Client: The target is the bacterial cell division protein SepF: MGLFKRKAKKKLEFTEYANYKGKDAKKRASLLTSFDRMEYMIVTDNSQETLFKICDTILAGKAVLANFDKLDARDANDMLAFISGVVYAKHGEVYKLDQKLFLFGRKEEYEDGSLYQYVEDTK

The starting antibody Fv is: VH: EVQLVQSGAEVKKPGASVKVSCKASGYDFEDYTIHWVRQAPGQGLEWIGYILLILDEATYARKFQGRVTMTADTSTSTVYMELSSLRSEDTAVYYCARSDFARSYHAEYWGQGTLVTVSS VL: DVQVTQSPSSLSASVGDRVTITCRSSQSLLYNFGINLLSWYLHKPGKAPQLLIYEASNRASGVPDRFSGSGSGTDFTLTISSLQPEDFATYYCQQSVEYPFTFGQGTKVEIK

Where does it sit?

Consultant: Numbering is sequential along each chain; binder residues carry VH or VL, and unlabelled ones are SepF's. The site centres on a helix bearing A73, R74, N77 and D78. CDR-H2 covers A73 and N77 and reaches K96 to F102, while CDR-H3, CDR-L1 and CDR-L3 surround R74. All structures and effects here are computed predictions, with no lab measurement behind them.

Client: What happens with VH D28T plus VH D31I?

Consultant: These CDR-H1 aspartates rest against M1 and G2, respectively. The candidate ranks about level, so the parent sequence, our running best, stays. Neither replacement holds a steady contact, suggesting that those N-terminal contacts contribute little.

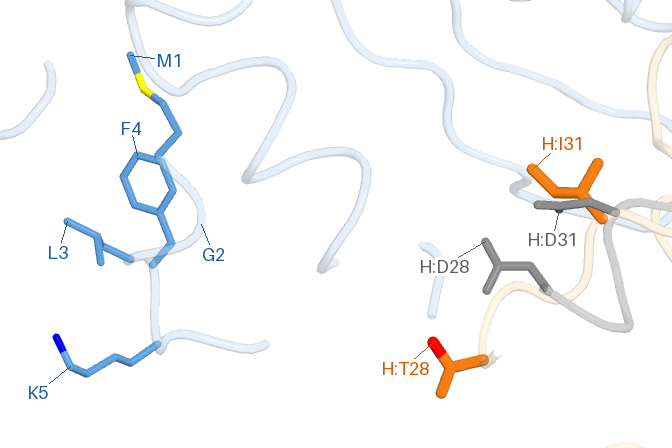
VH D28T and VH D31I near M1 to K5, with old side chains gray, new ones orange and target residues blue. Only one of the repeated predictions is pictured each time, with dashes for its possible hydrogen bonds; a bond that most other predictions lack is treated as absent in the text.

Client: And VL L37F with VL V97E?

Consultant: VL L37 in CDR-L1 grazes R74, and the backbone of VL V97 in CDR-L3 hydrogen-bonds to it. The predicted effect is strongly negative. No reliable pose emerges, so contacts cannot explain the loss or single out either substitution.

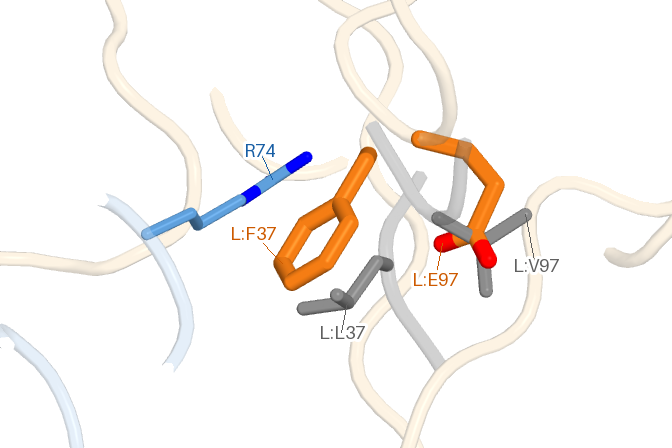
VL L37F and VL V97E beside R74.

Client: What about VH L52I with VL N32K?

Consultant: VH L52 in CDR-H2 lies against A73 and N77; VL N32 in CDR-L1 hydrogen-bonds to the N46 backbone. The pair is predicted to improve binding, and both enter the parent sequence. The new residues keep those contacts, while VH F101 gains A81 and VL Y31 loses its bonds to N46 and D75. A subtle resettling may be responsible, but neither substitution can take the credit alone.

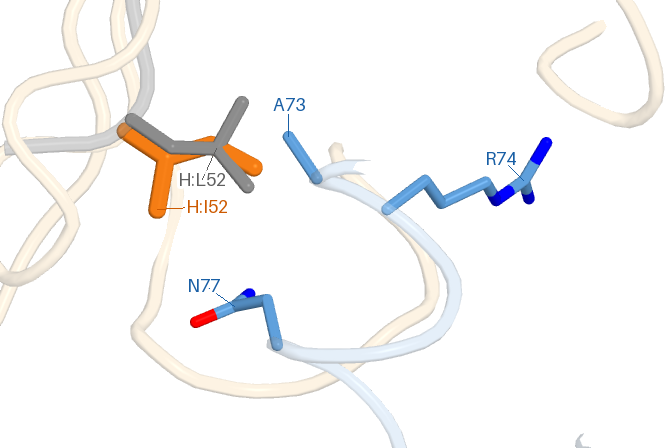
VH L52I with A73, R74 and N77.

Client: How do VH I54E and VL L37E fare together?

Consultant: VH I54 contacts L80 and F102, with a backbone bond to K96, and VL L37 skims R74. The modelled interface deteriorates. VL E37 forms a salt bridge with R74, but VH E54 loses F102 and VL Y31 loses its bond to D78. Placing a charge on a hydrophobic patch may cost more than the bridge returns, though either substitution could be at fault.

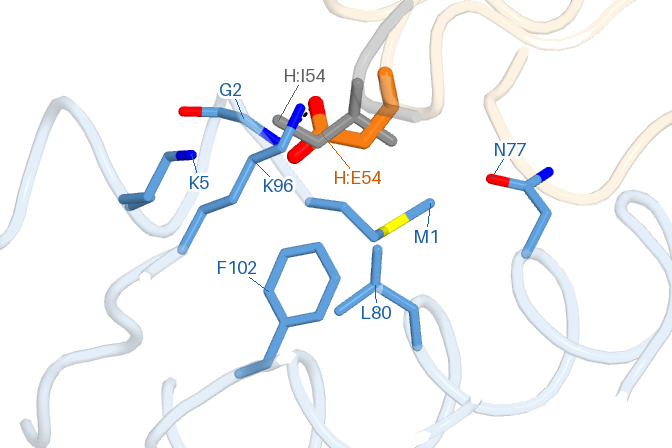
VH I54E near L80, K96 and F102.

Client: Does VL Y99L matter?

Consultant: This CDR-L3 tyrosine only brushes R74. The ranking is essentially unchanged. Leucine brushes it too, so the ring seems dispensable.

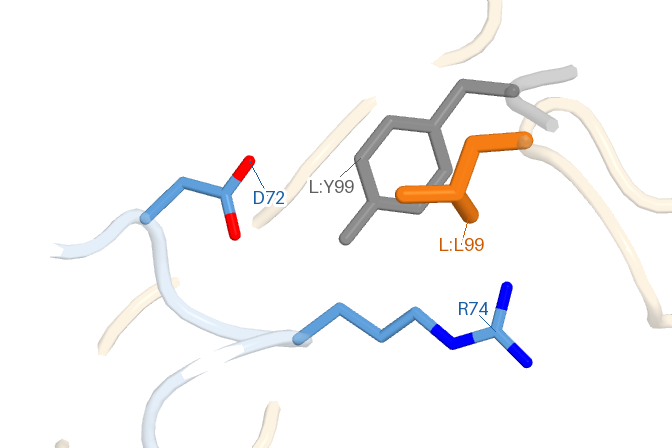
VL Y99L beside D72 and R74.

Client: And VL N36Y?

Consultant: VL N36, in CDR-L1, has no stable target contact. The predicted effect is neutral. Tyrosine finds no partner either, which probably explains it.

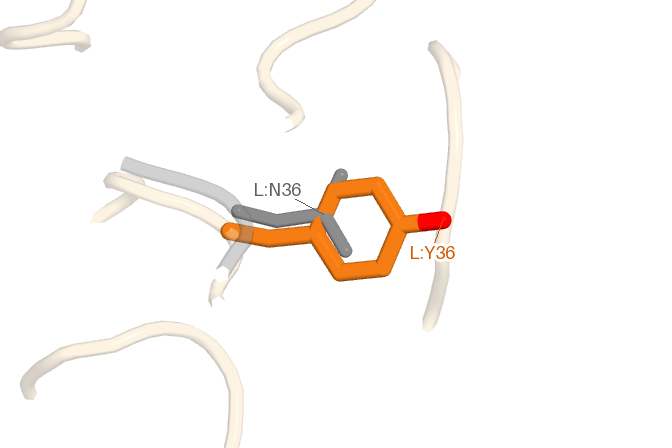
VL N36Y, with no target residue close enough to draw.

Client: What does VL Y31D do?

Consultant: This CDR-L1 tyrosine leans on R74 and hydrogen-bonds to D78. The candidate ranks alongside the parent sequence. Aspartate makes no lasting contact, but VH R103 gains a salt bridge with D78, which may compensate.

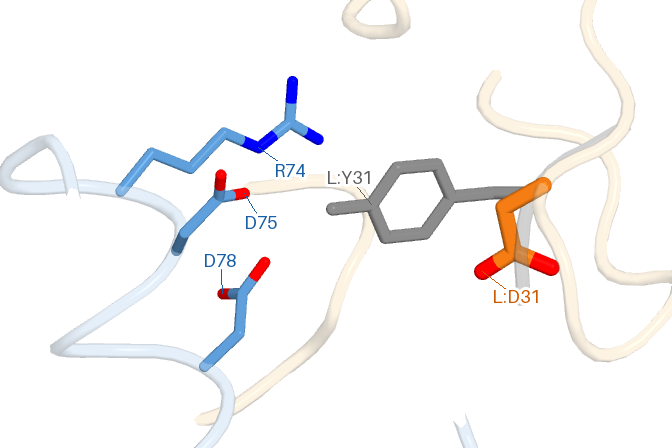
VL Y31D near R74, D75 and D78.

Client: And VL Y99F?

Consultant: The tyrosine again starts at the fringe of R74. Predicted binding stays about the same. Phenylalanine sits more fully against R74, apparently adding little.

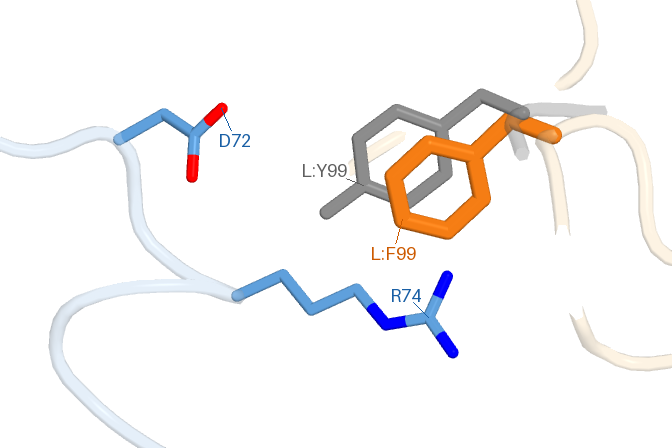
VL Y99F beside D72 and R74.

Client: How about VH L55F?

Consultant: This CDR-H2 leucine touches A73, N77 and F102, and its backbone bonds to Q99. The modelled interface holds level. Phenylalanine keeps all that and adds A76 and K100, so there seems to be room for a ring but no reward.

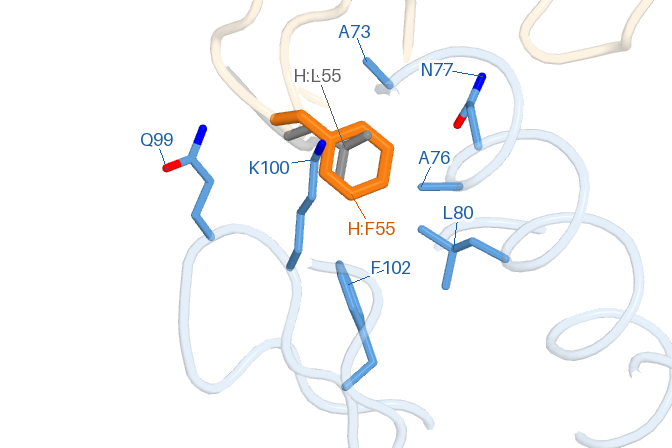
VH L55F among A73, A76, N77, K100 and F102.

Client: What of VH D56I with VL Y31R?

Consultant: VH D56 just reaches Q99, while VL Y31 engages R74 and D78. The rank hardly moves. VH I56 stays peripheral, and VL R31 brings a positive charge near R74. New packing of VH A102 and VH Y105 against D78 may offset the repulsion.

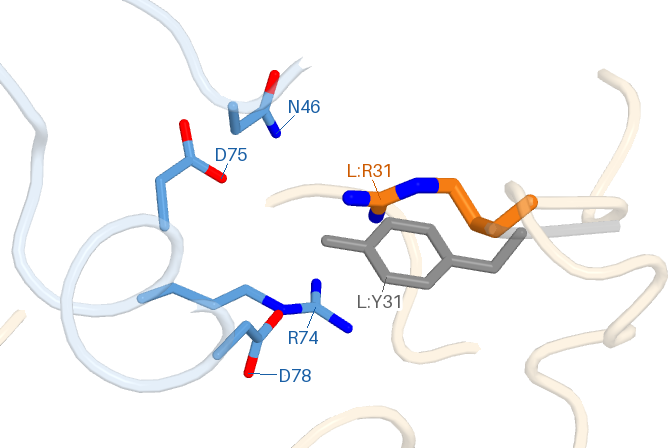
VL Y31R near N46, R74, D75 and D78.

Client: And VH F101W?

Consultant: This CDR-H3 phenylalanine meets A81 and makes a backbone bond to N77. No real change is predicted. Tryptophan keeps A81 and reaches L3 and F4 but lacks the bond, plausibly an even trade.

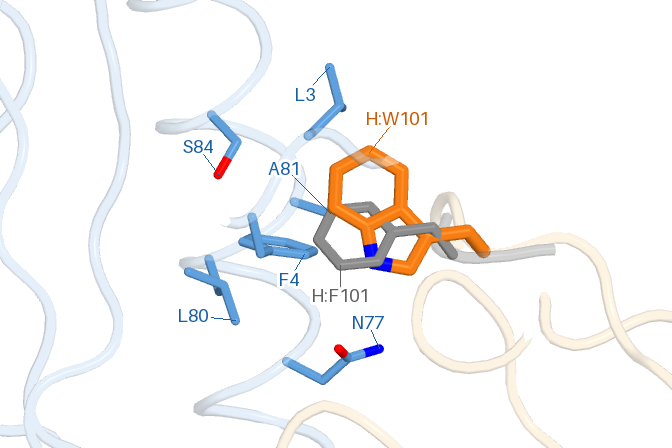
VH F101W with L3, F4, N77 and A81.

Client: What follows from VH I52L plus VL Y31P?

Consultant: VH I52 rests on A73 and N77, and VL Y31 contacts R74 and D78. This candidate is predicted to bind far more weakly. VH L52 keeps both contacts, while VL P31 holds none steadily. Since aspartate and arginine are tolerated there, proline may be distorting CDR-L1, although the pairing prevents firm blame.

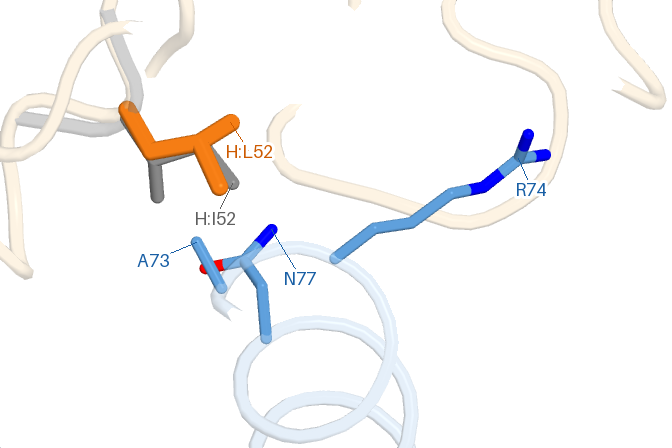
VH I52L with A73, R74 and N77.

Client: And VH I52Y with VH F101Y?

Consultant: VH I52 covers A73 and N77; VH F101 contacts N77 and A81. The candidate ranks lower. Those contacts persist, with VH Y52 adding R74 and VH Y101 adding F4, so the contacts offer no clear explanation. Crowding against the helix is one possibility.

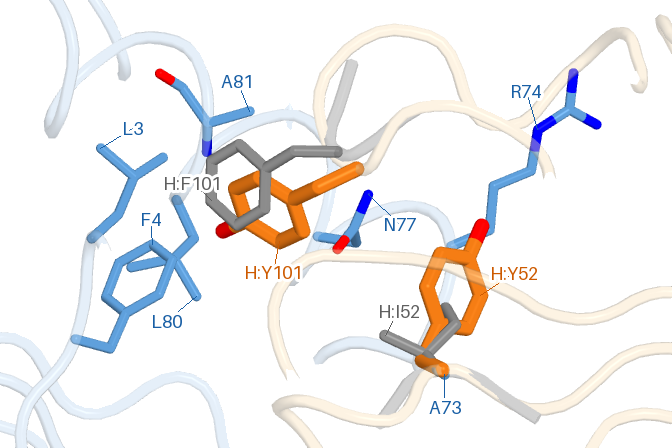
VH I52Y and VH F101Y near F4, A73, R74, N77 and A81.

Client: What about VL V97Q?

Consultant: The valine bonds to R74 through its backbone. The predicted effect is negligible. Glutamine preserves the bond, as expected for a main-chain interaction.

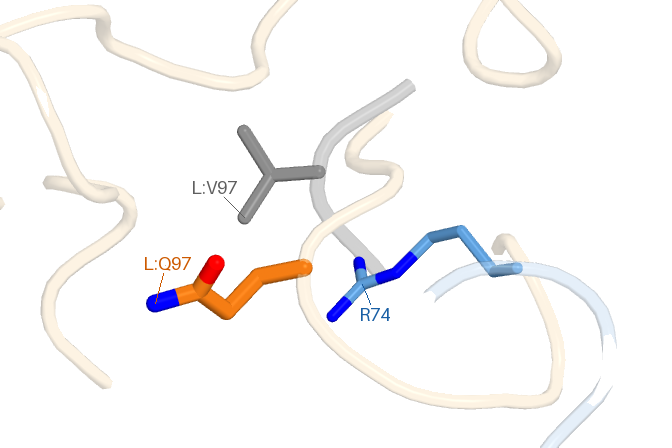
VL V97Q beside R74.

Client: And VH I52L with VH R103H?

Consultant: VH I52 sits on A73 and N77, while VH R103 in CDR-H3 lightly touches R74 and D78. The candidate roughly ties with the parent sequence. Leucine keeps the packing and histidine has no stable contact; VH S104 gains a bond to N77, and VL F33 meets Q48. The substitutions may each be harmless, or may cancel out.

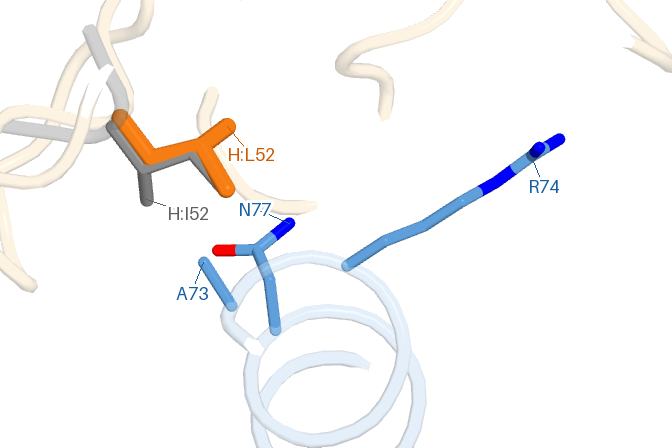
VH I52L alongside A73, R74 and N77.

Client: How does VH Y105K do?

Consultant: This CDR-H3 tyrosine lies against R74 and hydrogen-bonds to N77 and D78. The substitution is predicted to impair binding. Lysine still touches R74 and forms a salt bridge with D78, but loses the N77 bond, and VL S96 loses its backbone bond to R74. A neutral ring probably suits the arginine better than another positive charge.

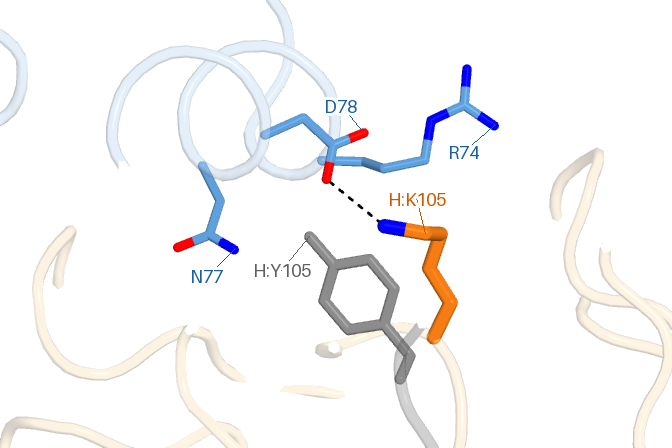
VH Y105K with R74, N77 and D78.

Client: And VH R103S?

Consultant: The arginine makes only glancing contact with R74 and D78. The modelled interface improves, and the substitution joins the parent sequence. Serine has no steady contact itself, but VH S104 bonds to N77, VH Y105 settles against D78 and VL F33 meets Q48, while VH F101 leaves A81. A small, uncharged residue may let the loop sit better beside R74. Similar contacts appear in the level-ranking histidine candidate, however, so they cannot fully explain the gain.

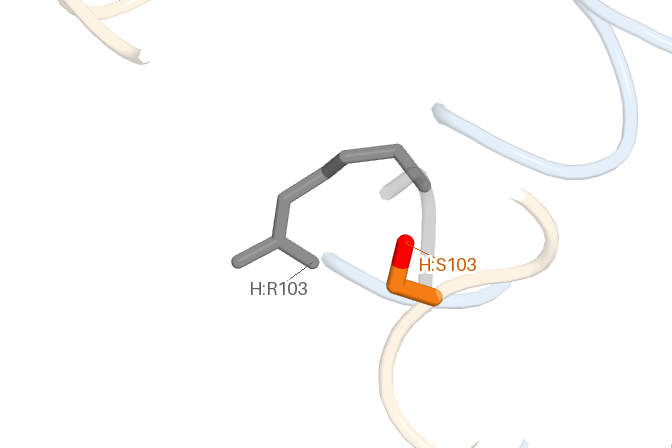
VH R103S, with the earlier binder overlaid on the new pose and no target residue close enough to draw.

Client: Which design is best overall?

Consultant: The one carrying VH L52I, VH R103S and VL N32K: VH: EVQLVQSGAEVKKPGASVKVSCKASGYDFEDYTIHWVRQAPGQGLEWIGYIILILDEATYARKFQGRVTMTADTSTSTVYMELSSLRSEDTAVYYCARSDFASSYHAEYWGQGTLVTVSS VL: DVQVTQSPSSLSASVGDRVTITCRSSQSLLYKFGINLLSWYLHKPGKAPQLLIYEASNRASGVPDRFSGSGSGTDFTLTISSLQPEDFATYYCQQSVEYPFTFGQGTKVEIK

It ranks far higher than the start, and its predicted interface is moderately confident.

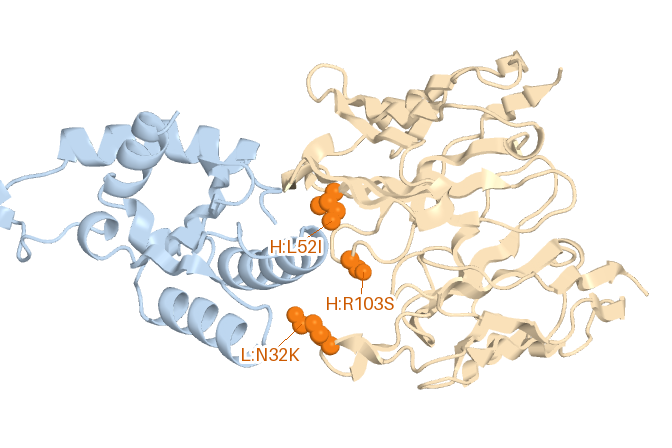
The whole final complex, with SepF pale blue, the binder pale orange, and VH L52I, VH R103S and VL N32K as orange spheres.

Client: So what does SepF want from a binder?

Consultant: The predictions favor hydrophobic side chains in CDR-H2: VH I52 on A73 and N77, VH I54 on L80 and F102, and leucine or phenylalanine at VH 55. Beside them, VH E57 pairs with K100, though no candidate tests it.

They also favor a neutral, hydrogen-bonding ring at VH 105 against R74 and D78, with a small serine at VH 103. The backbones of VL S96 and VL V97 hold R74, while nearby VL 31 and VL 99 tolerate several side chains. VL F33, also untested, covers Q48 and L51.

They argue against lysine at VH 105. From paired substitutions only, they also caution against proline at VL 31, glutamate at VH 54 or VL 97, phenylalanine or glutamate at VL 37, and tyrosines at VH 52 and VH 101 together. An extra contact or salt bridge alone is no assurance of tighter predicted binding.